The target, a bacterial Rieske domain-containing protein: MPKPKILFFLISLFFLAHCNDIHDVIPSIPVNIILDTNTDLANLGVGNSIICPKPGGYMGIVIYRSDLDRFFAFERTCSYYPNDTSAVEIEKGSNILYCPKCGSKYVITEDEAMVLQGPANMSLKSYRTFINSNRLYITN

The starting design, an 82-residue minibinder: DLIKKIRKLIKLIKQRIIALKKYYNIRKEVQKILNKSKKHSSKSKRLKKILKALKKLEKTIIIRIIKTIIKVIILVIKLKAA

Co-folded model of the target and the binder:
């Protein structure tokens, strides 16, 4: 019978080998964006999304406002990478994003833009966000 | 100014109701797609995860609406008392 310490070590090695960040497929660039919620985001109402008015990310950033002080940010690069290097667009009047090239659709549920319809099979890359005073910070 | 604060809160309630309608409509569409999908497939599992997330979010928004309505009522009482 194998010793239990050896079995535990082999199980740990298995988990380490399978611990991949699937969002590492999308090229990583530094992101550090600061937006004034009263001016830069003046037209972003609760429950709506806009394209970030400042450049950032690989192909741009979508900003979703779920409530007065709750903002979320997603990379526009379609997650069907490397097969599709197209920027997702906002489906007007909804919380759905779509890729015009491959046809994938994503639903925003706050901190995740989940795949509703393929061929993509993983969520969009998310960025960290926080509010301080009237400023929204978006970072890797 | 109490009147201005009350107006801002009412606008917020309206925005939250619009957001709630958007999530409800998406959830209904996702349910339709799920009903057509193959049982126990990876697509079915993904759609169920989306439904669960949408249901939680809708409940959160409803609670925020109710709390804000109560806040408006309290402010109206204060306005009438002044």
């Amino acid at each position: 019978m194998p010793k239990p310490k050896i079995l535990f070590f082999l199980i740990s090695l298995f988990f380490l080998a399978h611990c991949n960040d699937i969002h590492d497929v999308i090229p990583s660039i530094p992101v550090n964006i600061i937006l004034d919620t009263n001016t830069d985001l003046a037209n972003l109402g609760v429950g709506n999304s806009i394209i970030c008015p400042k450049p950032g990310g690989y192909m741009g950033i979508v900003i979703y406002r779920s409530d007065l002080d709750r903002f979320f940010a997603f990379e526009r690069t379609c997650s069907y990478y490397p097969n599709d290097t197209s920027a997702v667009e906002i489906e007007k009047g909804s919380n759905i994003l779509y890729c015009p090239k491959c046809g994938s659709k994503y639903v925003i549920t706050e901190d995740e833009a989940m795949v509703l319809q393929g061929p993509a099979n993983m969520s969009l890359k998310s960025y960290r966000t926080f509010i301080n005073s009237n400023r929204l910070y978006i970072t890797n | 100014d109490l009147i201005k604060k009350i107006r801002k809160l009412i606008k917020l309630i309206k925005q939250r109701i619009i957001a709630l309608k958007k999530y409800y409509n998406i959830r209904k569409e996702v349910q339709k797609i799920l009903n057509k999908s193959k049982k126990h497939s990876s697509k079915s599992k993904r759609l169920k995860k989306i439904l669960k997330a949408l249901k939680k979010l809708e409940k959160t928004i409803i609670i925020r609406i109710i709390k804000t309505i109560i806040k408006v009522i309290i402010l109206v009482i204060k306005l009438k008392a002044a």

The site lay across several of the target's strands and their adjoining loops. It included the hydrophobic side chains of V107, M114 and L116, the polar N48, Y64 and N95, and the acidic D67, E110 and D111. The binder faced it with helix 1 (Q15, R16, K22, Y23, I26) and helix 2 (R46, K49, I50, A53, L57, R64).

Nothing was measured in the lab: every structure and outcome here was computed. Each step was compared with the parent sequence, meaning the best design up to that point. All mutations were in the binder.

## Step 1: I26→L

With I26→L in helix 1, predicted affinity stayed about level. Isoleucine had rested against the target's N95 and V107, whereas leucine touched I96 and V107, and the binder's I50 lost contact with V107. The two equally sized hydrophobic residues seemed interchangeable here, and the parent sequence kept I26.

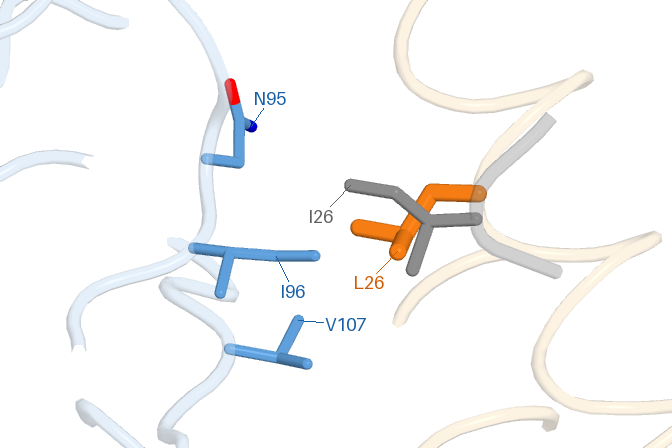
I26→L beside target residues N95, I96 and V107, with the old side chain in gray, the new one in orange and the target's residues in blue. Throughout, dashed lines are the polar contacts of just the one model drawn; the discussion ignores those that don't recur across predictions.

## Step 2: I50→R

The helix 2 mutation I50→R was predicted to bind far worse. Isoleucine had sat against the target's hydrophobic V107, M114 and L116. Arginine left V107 and hydrogen-bonded to the backbone of V115, while the binder's R46 lost its hold on V115 and K49 lost M114. Placing a long, charged side chain on a nonpolar patch probably cost more than the new bond repaid. The mutation was discarded.

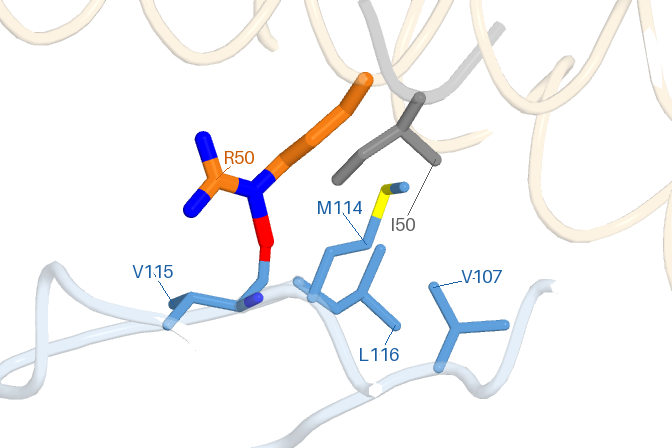
I50→R with target residues V107, M114, V115 and L116.

## Step 3: S37→E and R46→Q

Together, S37→E and R46→Q came out roughly even in the prediction. Position 37, in a binder loop, had no stable contact with the target as either residue. In helix 2, glutamine gave up arginine's packing against the target's V115 but kept the hydrogen bond to its backbone, which a neutral amide can also donate. Neither mutation was kept.

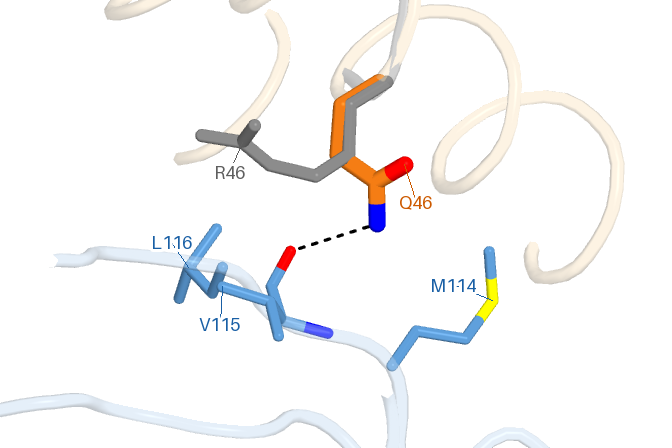
R46→Q with target residues M114, V115 and L116.

## Step 4: Y23→F

Predicted affinity rose with Y23→F in helix 1. Tyrosine had hydrogen-bonded to the target's Y64 and N95. Phenylalanine, lacking the hydroxyl, simply lay against N95, and the binder's K22 also lost its bond to the G47 backbone.

The contacts alone did not explain the gain. One possibility is that the hydroxyl's bonds did not make up for the water it shed on binding. F23 entered the parent sequence.

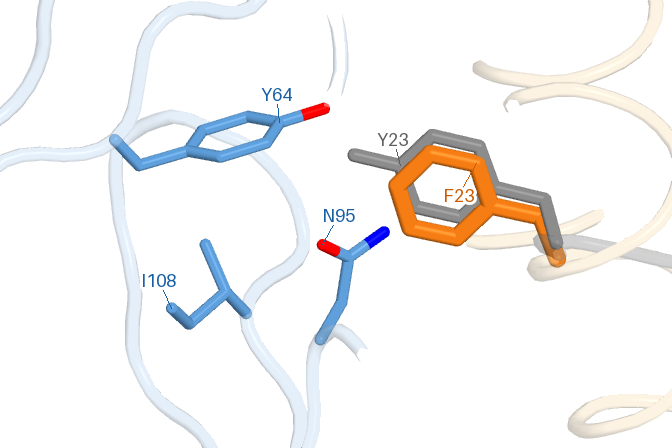
Y23→F with target residues Y64, N95 and I108.

## Step 5: K22→S and K49→F

The design carrying K22→S and K49→F was expected to be a weaker binder. In helix 1, K22 had hydrogen-bonded to the target's N48, but the short serine only grazed the G93–N95 loop. In helix 2, phenylalanine lay against the target's M114 as lysine had, and the binder's R64 gained a salt bridge to E110. The lost N48 bond was a plausible cause, although the mutations were not separated. Both were dropped.

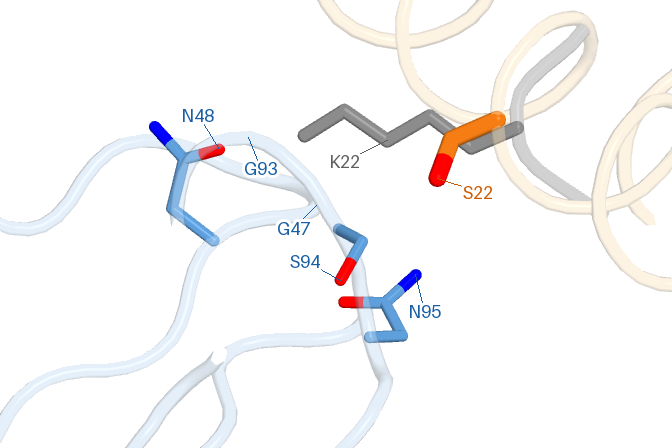
K22→S with target residues G47, N48, G93, S94 and N95.

## Step 6: R46→Q

On its own, R46→Q made little difference to predicted affinity. Glutamine again preserved the hydrogen bond to the target's V115 backbone without packing against that residue, suggesting that arginine's charge and extra length added little. The parent sequence was unchanged.

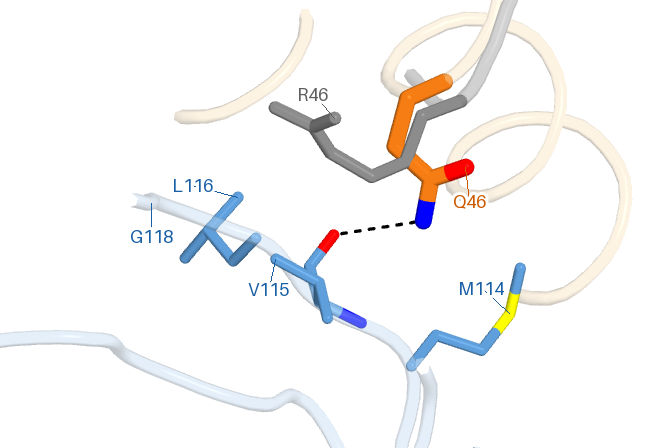
R46→Q with target residues M114, V115, L116 and G118.

## Step 7: A19→T and I50→Y

Combining A19→T with I50→Y made predicted affinity fall steeply. Position 19, in helix 1, only brushed the target before and after. Tyrosine at 50 kept the target's M114 but traded L116 for V115, and the binder's R46, K49 and A53 each lost packing, although L54 gained some. The bulky ring may have disturbed the seating of helix 2, but a role for T19 could not be excluded. Neither was carried forward.

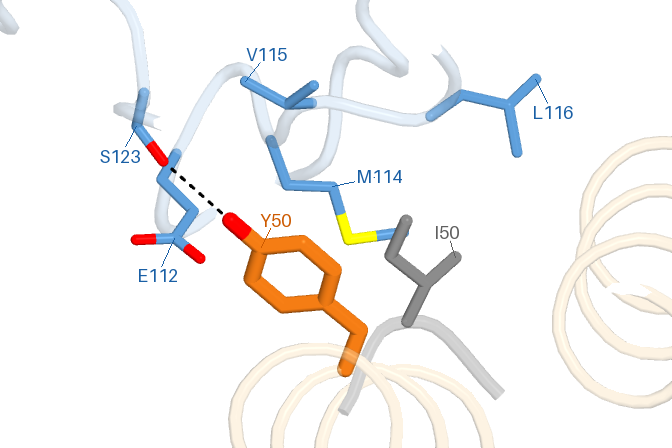
I50→Y with target residues E112, M114, V115, L116 and S123.

## Step 8: R16→G

R16→G, in helix 1, came out far behind in the prediction. Arginine had formed a salt bridge with the target's D67, and glycine made no lasting contact. A new hydrogen bond from the binder's R64 to the target's S66 backbone evidently did not compensate. Glycine also tends to destabilize helices, so the loss may have reflected both the missing charge pair and a looser helix. R16 stayed.

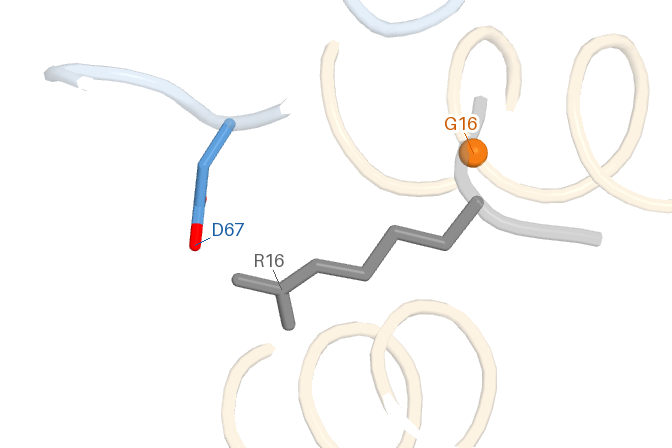
R16→G with target residue D67.

## Step 9: I50→W and L57→H

A much weaker binder was expected from I50→W with L57→H, both in helix 2. Tryptophan touched the target's M114, V115 and L116, while histidine kept leucine's contacts with T109 and E110 and added a hydrogen bond to Y64. The binder's F23 gained packing too, but R46, K49 and A53 lost the same contacts as in step 7.

That recurrence suggested a poor fit for large rings at 50, though H57 may have contributed. The pair was rejected despite its new contacts.

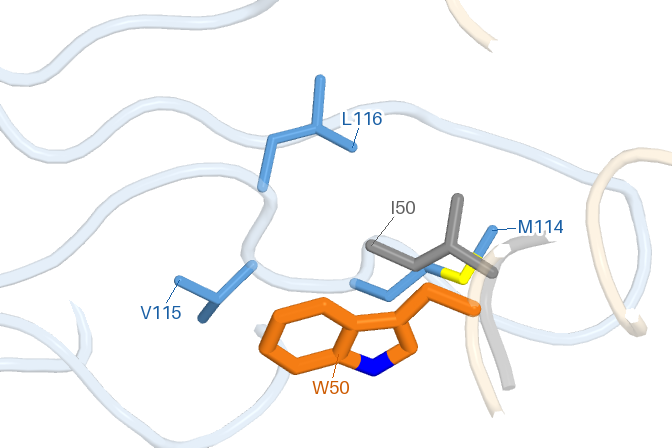
I50→W with target residues M114, V115 and L116.

## Step 10: I50→K

Predicted affinity fell sharply with I50→K. Lysine kept the target's M114, lost L116 and, like arginine, bonded to the V115 backbone. The binder's R46, K49 and A53 again lost packing. As a lone mutation, this strengthened the inference that the patch tolerated a long, charged side chain poorly. The parent sequence retained I50.

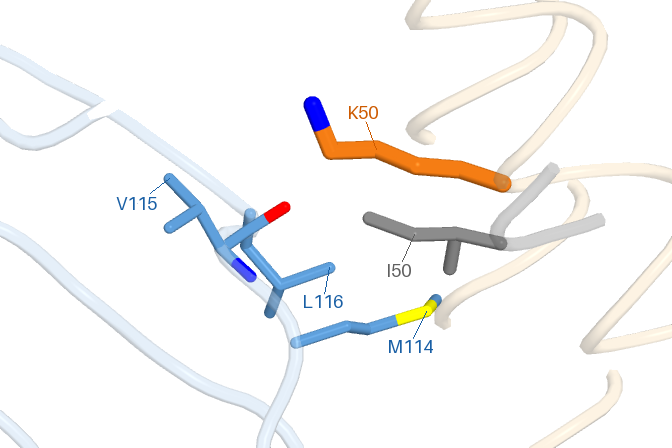
I50→K with target residues M114, V115 and L116.

## Step 11: A53→R

A53→R, one helical turn beyond position 50, was predicted to bind better. Alanine had touched only the target's T109. Arginine kept that contact, lay along M114 and formed a salt bridge with D111. Elsewhere, the binder's K22 regained its bond to the G47 backbone and I26 touched N95, while I50 lost L116.

Arginine probably suited this position because its hydrocarbon stem could cover the edge of the hydrophobic patch while its charge reached an acidic partner. R53 joined F23 in the parent sequence.

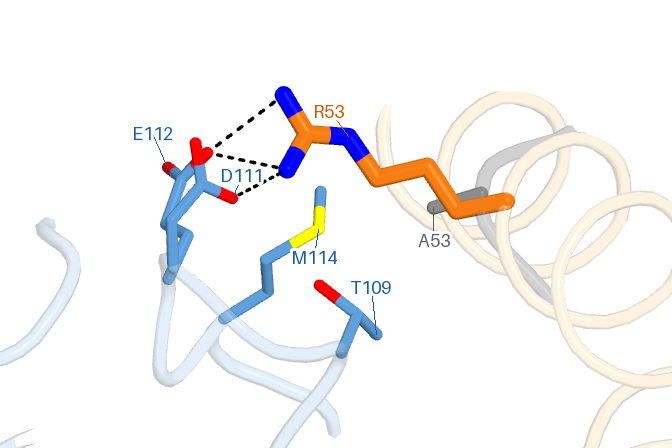
A53→R with target residues T109, D111, E112 and M114.

## Step 12: K22→Y

With K22→Y, the design was predicted to bind much worse. Lysine had hydrogen-bonded to the target's N48 and G47 backbone, whereas tyrosine lay against G93, S94 and N95 without either bond. The binder's I26 lost N95 and R53 lost M114, although K49 gained a salt bridge to E112. Both serine and tyrosine had forfeited the N48 bond, suggesting that lysine's flexible reach and terminal amine mattered. K22 was retained.

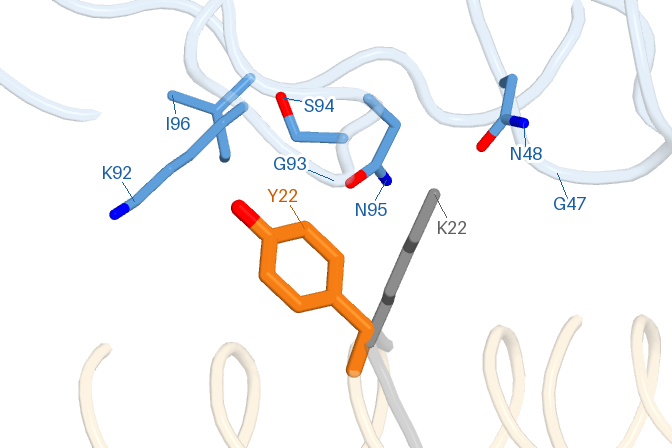
K22→Y with target residues G47, N48, K92, G93, S94, N95 and I96.

## Step 13: K49→R

The conservative K49→R left predicted affinity essentially unchanged. Arginine kept lysine's contact with the target's M114 and added a salt bridge to E112. Charge pairs exposed to water often contribute little, which may have been the case here. The parent sequence kept K49.

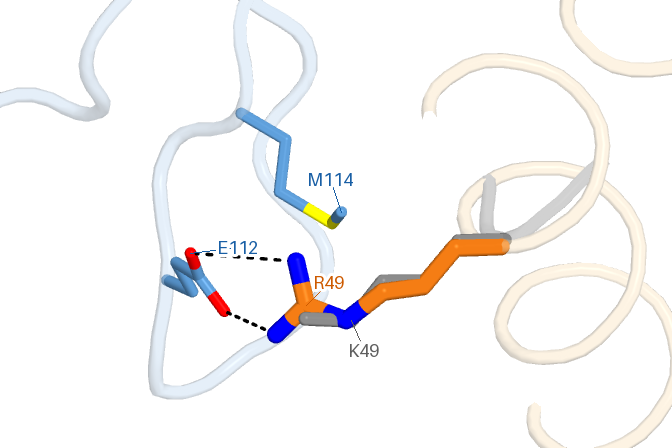
K49→R with target residues E112 and M114.

## Step 14: V30→A and I50→L

V30→A with I50→L came out ahead in the prediction. Position 30, in helix 1, only skimmed the target's L116 as either residue. In this parent sequence I50 touched just M114, but leucine reached V107, M114 and L116. The binder's R46 moved from the V115 backbone to N121, and R64 gained a salt bridge to E110 while losing its packing against D67.

Leucine's different branching may have fitted the patch better without adding bulk or charge, though the smaller A30 could also have helped. Both mutations entered the parent sequence.

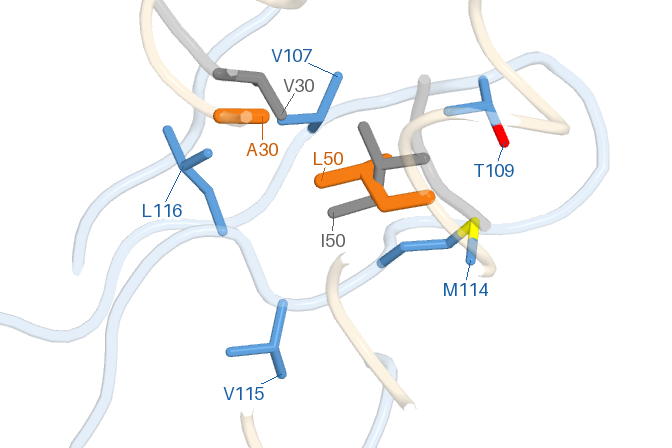
I50→L and V30→A with target residues V107, T109, M114, V115 and L116.

## Step 15: S42→F and R46→Q

S42→F and R46→Q, both in helix 2, were predicted to bind about as well as the parent sequence. Serine had made no consistent contact, whereas phenylalanine met the target's N121. Glutamine replaced arginine's packing against N121 with a bond to its backbone and touched V115, while the binder's I33 and L47 picked up Q117 and L116, respectively. These additions at the rim brought no clear benefit, and the pair was not kept.

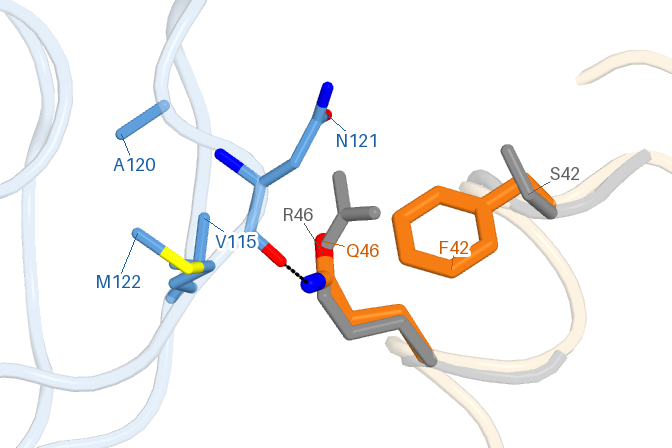
R46→Q and S42→F with target residues V115, A120, N121 and M122.

## Step 16: R46→Q

Predicted affinity again held steady with R46→Q alone. Glutamine lay against the target's N121, as arginine had, and added a hydrogen bond to its backbone. Position 46 appeared to accept either residue, whether it faced V115 or N121, and R46 remained.

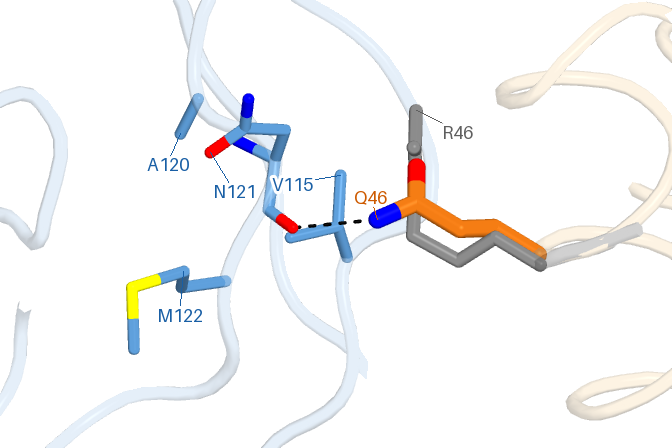
R46→Q with target residues V115, A120, N121 and M122.

## The resulting design

The best design came from step 14 and carried Y23→F, V30→A, I50→L and A53→R. It was predicted to bind far better than the starting design, and its interface was modelled with confidence.

Its sequence: DLIKKIRKLIKLIKQRIIALKKFYNIRKEAQKILNKSKKHSSKSKRLKKLLKRLKKLEKTIIIRIIKTIIKVIILVIKLKAA

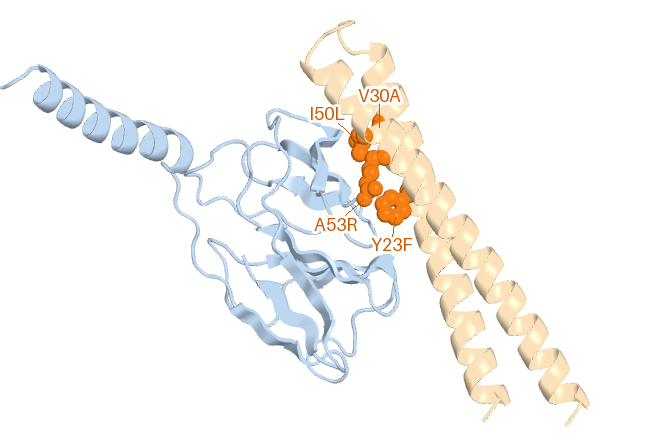
The final complex, with the target in pale blue, the binder in pale orange and the side chains that differ from the start as orange spheres.

## What the target wants from a binder

The predictions favored a medium-sized aliphatic side chain at binder position 50, against the target's V107, M114 and L116. Leucine, introduced alongside A30, did best. Isoleucine or leucine at 26 also covered V107, and phenylalanine was preferred to tyrosine at 23, beside N95.

Around that core, they favored long, basic side chains with partners in reach: binder R16 for the target's D67, K22 for N48 and the G47 backbone, and R53 for D111. Position 46 accepted arginine or glutamine, and 49 lysine or arginine.

They argued against arginine or lysine at 50, probably large aromatics there too, and against giving up R16 or K22. Extra hydrogen bonds and salt bridges did not reliably raise predicted affinity, so the designs to favor kept the hydrophobic patch snugly covered and the charges around its edge.